# Fitting a minibinder to an AraC family regulator

The target was an AraC family transcriptional regulator from the Klebsiella/Raoultella group, possibly a single domain of the full protein. The site was a largely hydrophobic surface formed by helices and an adjoining loop.

Target sequence: MHHQVQLSDSIISNSQALVNFAIQYIYQNINNNISVYDISEYLQVSRQYVHRIFKKQTGVTVNKFISNKKIEYAIMDIILGIEDTDSAYLKYNFKSKHAFVDQIQHYIHTTPALYSLPALAAYKK

Starting minibinder, 67 residues in three helices: SITRAQAAEILKLIPPDDPRLAPLAMLGIAMLEREEGVEDPSFSDEEVEAAQEQAAVILEEVEAEQQ

Structure prediction before any mutation:
Amino acid sequence: MHHQVQLSDSIISNSQALVNFAIQYIYQNINNNISVYDISEYLQVSRQYVHRIFKKQTGVTVNKFISNKKIEYAIMDIILGIEDTDSAYLKYNFKSKHAFVDQIQHYIHTTPALYSLPALAAYKK
Amino acid sequence: SITRAQAAEILKLIPPDDPRLAPLAMLGIAMLEREEGVEDPSFSDEEVEAAQEQAAVILEEVEAEQQ
Repeated sequence: MHHQVQLSDSIISNSQALVNFAIQYIYQNINNNISVYDISEYLQVSRQYVHRIFKKQTGVTVNKFISNKKIEYAIMDIILGIEDTDSAYLKYNFKSKHAFVDQIQHYIHTTPALYSLPALAAYKK
Repeated sequence: SITRAQAAEILKLIPPDDPRLAPLAMLGIAMLEREEGVEDPSFSDEEVEAAQEQAAVILEEVEAEQQ
């Protein structure tokens, strides 16, 4: 009847669940400063384990996943007028406006986008 | 066929964690670069037009979900 024995037998299925919990935690806390340490404390596992299972399951590092989401949210805040470019990077904990701009460029070049295939309207005659 | 003001109102309805935010963010970046007069825009005019068409589809979907 002891729950602890059951937990040890489900480590593989637990790693999938832990990554899903990590992703939920990231979405719920995206406007906060999130580190791998914060995720490891939330999940009650080591930082090294978080790095390993997150990369294995998602194909990207946890830090890249976080920064990409922060970019998406920051751009929406700017477009909706909730923030301007100077306040948006502070809200999402970028070290500087330069770092924010650099991360936008990384986002563009590393994120698949639905409109990456050009509609060649200029060639349609 | 929606105006920029109509688009802004529909955008407010999209949850922050919606996966459709990525293509909208890309269009948002493209528009901000052009408004700022950035020397080396990240997207061509053709890419911006394609992104605008995609965004229109997304916004229609979001609006329909409100009914």

All structures and binding outcomes here were computed, and none was checked by experiment. Each design was made from the best design so far. Residues belong to the binder unless identified as the target's.

## Helix 2 and the loop beyond it

M26L with A51W was predicted to bind far more weakly than the start. M26 had nestled against the target's Y107, I108, T111 and A113, while A51 in helix 3 had no steady contact. The variant could not be placed reliably. Branched leucine may have fitted worse than flexible methionine, though the tryptophan could also have interfered.

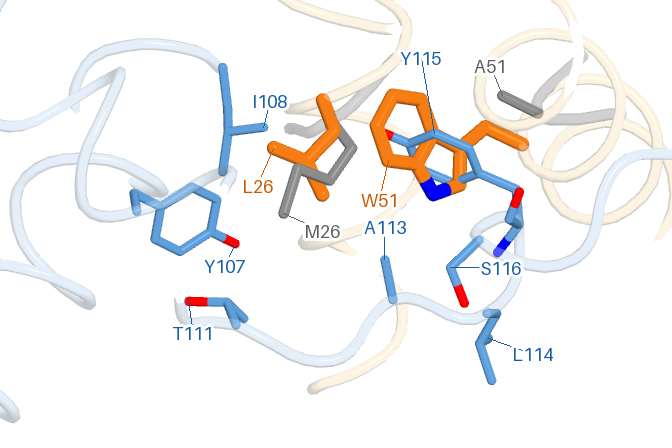
M26L and A51W overlaid on the earlier pose, with old side chains gray, new ones orange and target residues, including Y107, I108 and Y115, blue. Dashes in these pictures mark polar contacts in a single prediction; only those that persist from model to model count as bonds in the text.

The predicted affinity of P23L with F43Q trailed the start by a wide margin. P23 had only grazed the target's Y115, whereas loop residue F43 had rested on target I108. No dependable pose emerged, perhaps because polar glutamine was a poor substitute for an aromatic ring.

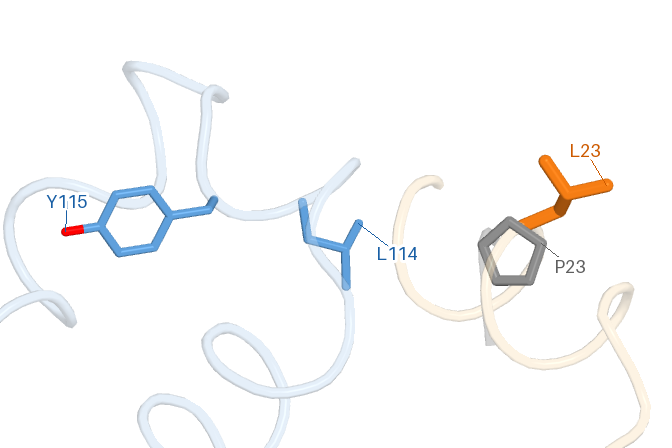
P23L beside target L114 and Y115.

L24Q with E49S greatly underperformed the start in the predictions. L24 had leaned on the target's M76, and E49 had no regular partner. The new binding mode was uncertain, but putting an amide against methionine seemed the likelier cost.

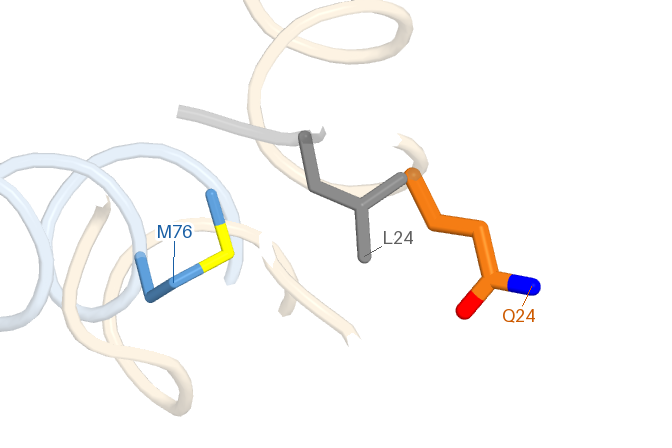
L24Q overlaid on the earlier pose near target M76.

## Helix 1 and the connecting loops

There was reason to expect weaker binding from L11V with A51K. L11 in helix 1 had touched the target's M76 and L80, which the shorter valine may have struggled to reach. Without a reliable pose, the added charge at position 51 could not be ruled out either.

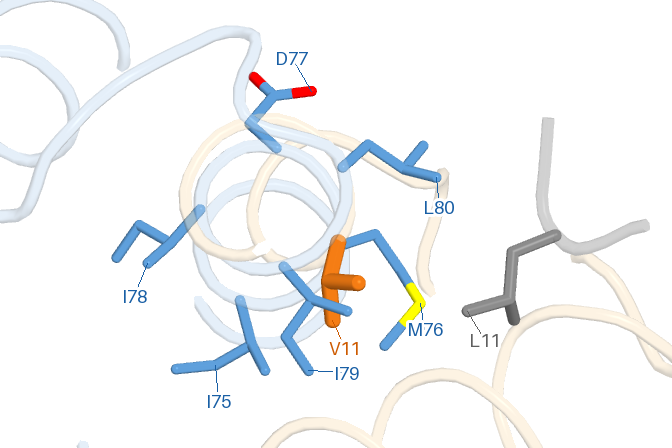
L11V overlaid on the earlier pose near target M76, I79 and L80.

The modelled affinity of L21H with F43W fell far below that of the start. L21 in helix 2 had met target M76, and F43 had met target I108. Histidine added polarity and tryptophan added bulk, and either might explain why the variant found no convincing position.

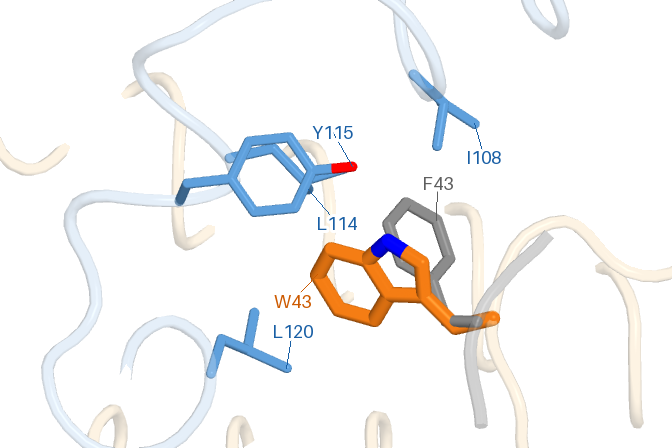
F43W with target I108, L114, Y115 and L120.

P16A with E46L ranked far behind the start in predicted binding. P16, in the first loop, had sat against the target's Y73, while E46 had no steady contact. The pose became uncertain. Alanine may have offered too little surface to the tyrosine ring.

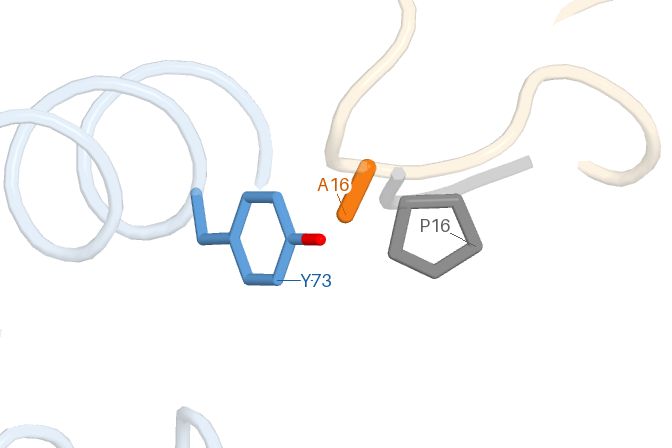
P16A overlaid on the earlier pose near target Y73.

P16N with E33Q was also expected to weaken binding greatly. Besides replacing the proline on target Y73, it neutralized E33, which had brushed target Q105. No trustworthy pose resulted, and polar asparagine may have been ill suited to covering the aromatic ring.

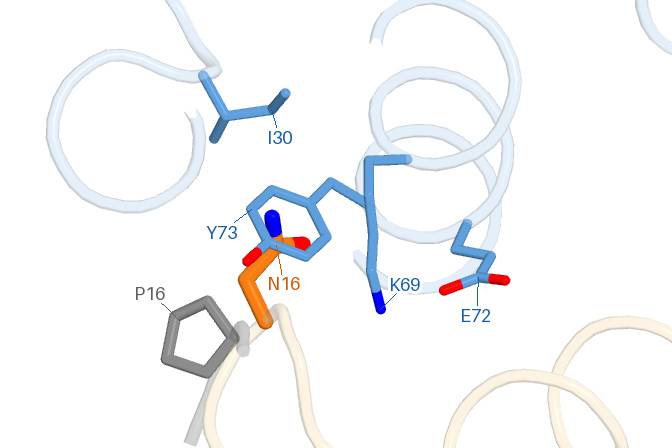
P16N overlaid on the earlier pose near target K69, E72 and Y73.

## The hydrophobic center and its edges

The computed affinity of M26W with A50I lagged far behind the start. Tryptophan may have overfilled the space M26 occupied by target Y107 and I108. However, A50 had lain just within reach of target P118 and A119, so isoleucine could have caused crowding too. The uncertain pose left both possibilities open.

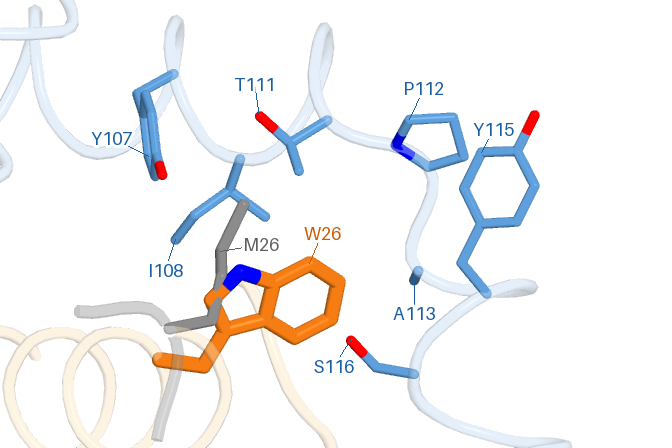
M26W among target Y107, I108, T111 and A113.

L11F with L21R fared far worse than the start in the predictions. Both leucines had covered the target's M76. A rigid ring and a positive charge plausibly disrupted that nonpolar patch, and the variant had no clear placement.

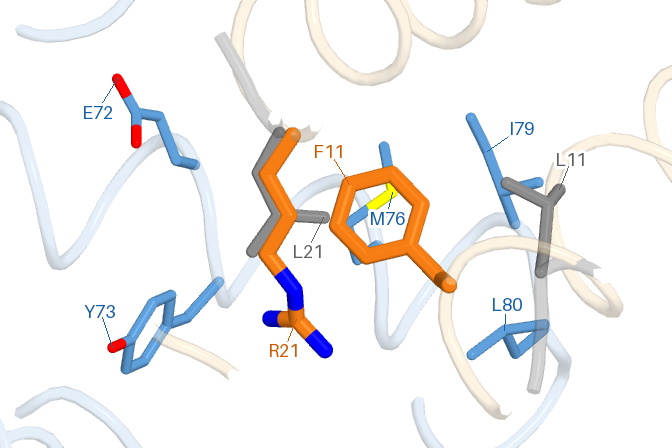
L11F and L21R overlaid on the earlier pose near target E72, M76 and L80.

Much weaker binding was expected from L21M with E33R. Methionine kept position 21 hydrophobic, as target M76 would seem to prefer, while arginine reversed a charge near target Q105. No reliable pose emerged, and the old contacts did not explain so large a drop.

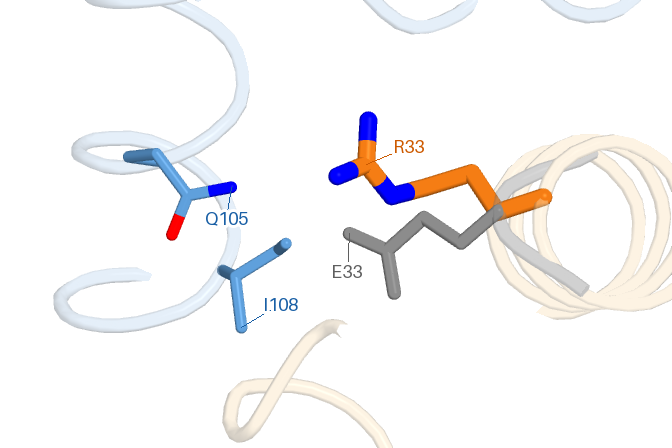
E33R overlaid on the earlier pose near target Q105 and I108.

The predicted affinity of I29W with A51I trailed that of the start. I29 in helix 2 had been tucked among the target's I75, I104, Y107 and I108. Tryptophan was probably too large there, although the pose was unresolved and position 51 had changed as well.

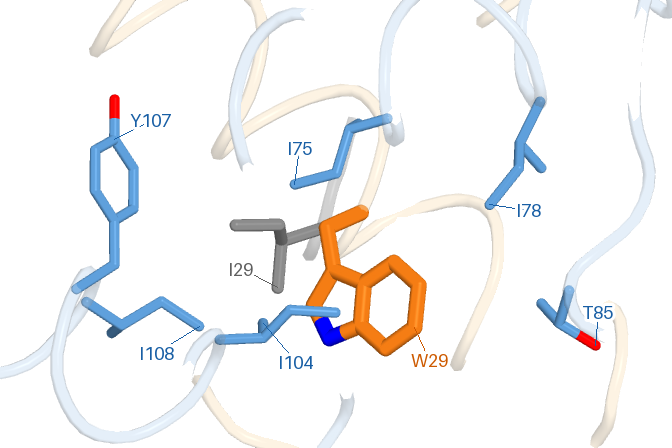
I29W among target I75, I104, Y107 and I108.

I29V with E47W heavily underperformed the start in modelled binding. Valine may have left a gap in the same pocket, while the tryptophan replaced a glutamate that had skimmed target P118. The pose was again doubtful, but the two designs together suggested that position 29 was sensitive to size.

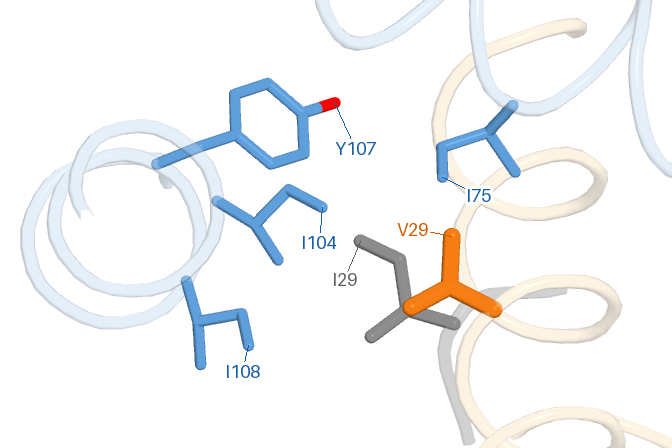
I29V overlaid on the earlier pose near target I75, I104, Y107 and I108.

There was reason to expect stronger binding from A25V with A51L, which became the best design so far. A25 in helix 2 had touched target E72 and I75. The binder shifted, and V25 lay against target I75 and M76, while L51 made no steady contact. Valine's extra methyl groups may have filled the hydrophobic surface better, but neither mutation was tested alone. Both were carried forward.

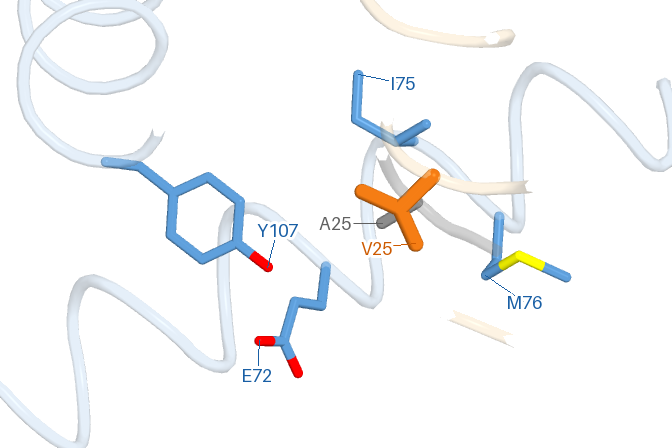
A25V with target E72, I75, M76 and Y107.

## The far end of helix 2

The computed affinity of E35P with D40P fell far short of the best design so far. E35 had lightly touched target T85, and loop residue D40 had made a backbone hydrogen bond to target Q105. Proline restricts the backbone and lacks an amide hydrogen, so it may have distorted the helix, the loop or both. The variant could not be positioned with confidence.

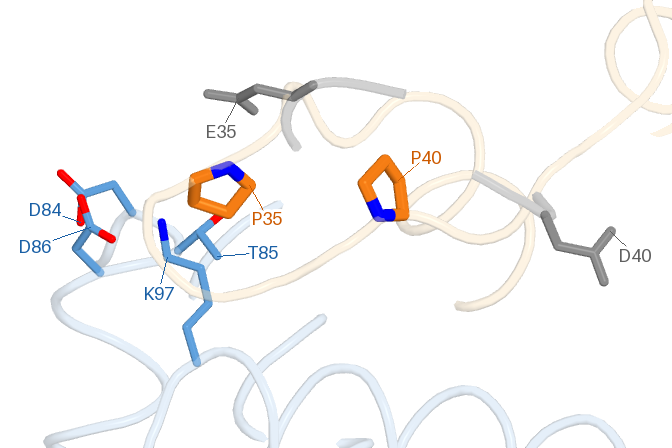
D40P and E35P overlaid on the earlier pose near target D84, T85, D86 and K97.

L32E with A50G ranked far below the best design so far in predicted binding. L32 had rested on target T85 in the shifted pose, where A50 had no steady partner. No clear pose survived. Glutamate may have been costly to bury, and glycine may have loosened helix 3.

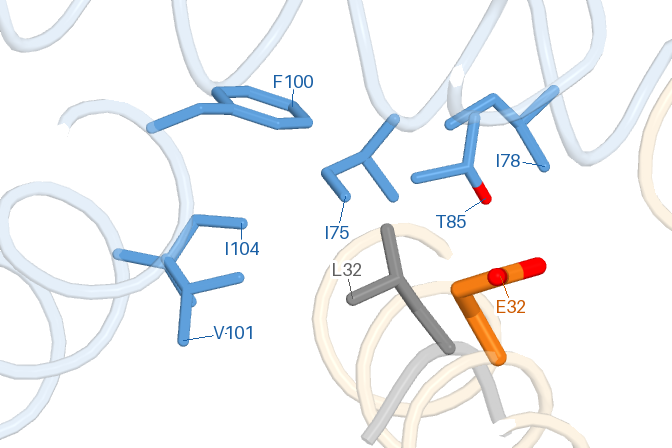
L32E overlaid on the earlier pose near target I75, I78, T85 and I104.

## The flanking helices and the first loop

A7L with E46F was predicted to strengthen binding greatly, and both mutations were kept in the new best design so far. A7 had lacked a steady contact, but L7 reached target I79. E46 had only grazed target Y123, whereas F46 settled on target L120. Elsewhere, R4 gained contact with target I79, M26 with target I108 and L32 with target I75, while V25 lost target M76. The pair appeared to extend the hydrophobic interface on both flanks, though their shares could not be separated.

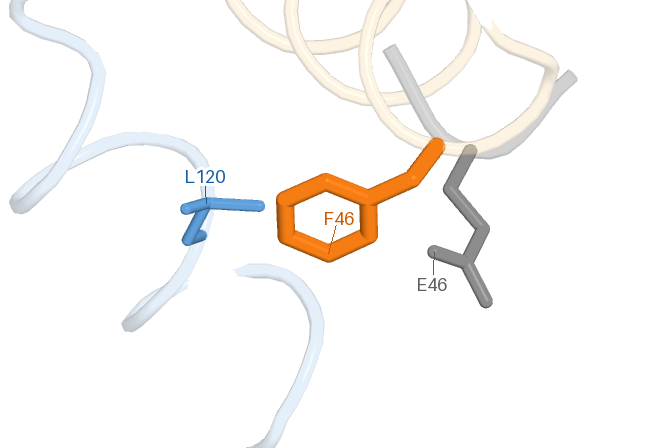
E46F beside target L120, with the old binder overlaid on the new pose.

The predicted affinity of P16I with F46I roughly equaled that of the best design so far, so neither mutation was kept. Like P16, I16 touched target Y27 and Y73 and made a backbone hydrogen bond to target K69, and it also packed against that lysine. Position 46 traded target L120 for Y123, and L32 lost target I75. Gains and losses may have balanced, and proline itself did not seem essential at position 16 in this background.

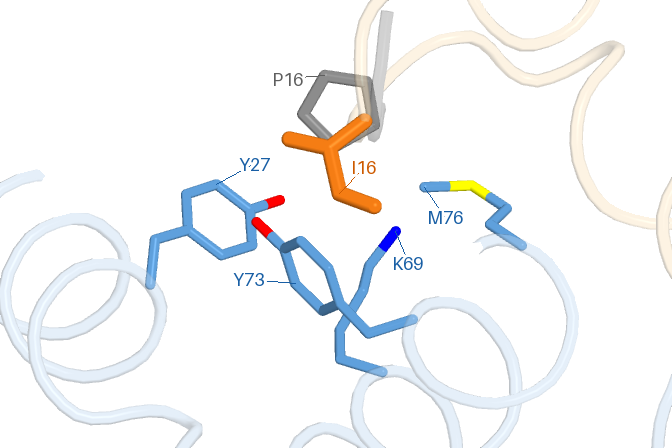
P16I with target Y27, K69, Y73 and M76.

## What the target wants from a binder

The best design overall carried A7L, A25V, E46F and A51L. It had a confidently modelled interface and was predicted to bind far better than the start.

Final sequence: SITRAQLAEILKLIPPDDPRLAPLVMLGIAMLEREEGVEDPSFSDFEVEALQEQAAVILEEVEAEQQ

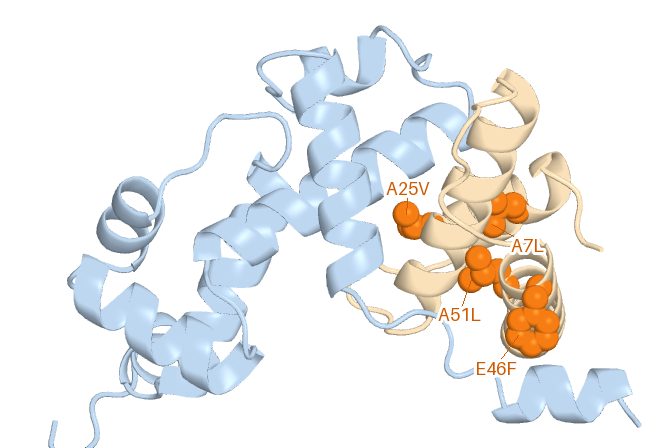
The final complex, with the target pale blue, the binder pale orange and side chains that differ from the start as orange spheres.

The predictions favored a closely fitted hydrophobic face on helix 2. That meant a compact valine at 25 by target I75, a flexible methionine at 26 by target Y107 and I108, isoleucine at 29 by target I104, and leucine at 32 by target I78.

Around that center, they favored leucines at 7 and 11 against target I79, proline or isoleucine at 16 against target Y27 and Y73, and phenylalanine at 43 against target I108. Helix 3 did best with sizable nonpolar residues, with F46 on target L120 and L51 eventually reaching target L114. Hydrogen bonds from R4 to the backbone of target I78 and from S42 to target Q105 complemented this packing.

Because mutations came in pairs, the warnings are tentative. The predictions disfavored designs with polar or charged replacements at 16, 21, 24, 32 or 43, altered size or shape at 11, 26 or 29, or prolines at 35 and 40. They favored preserving the snug center while adding nonpolar surface where there was room for it.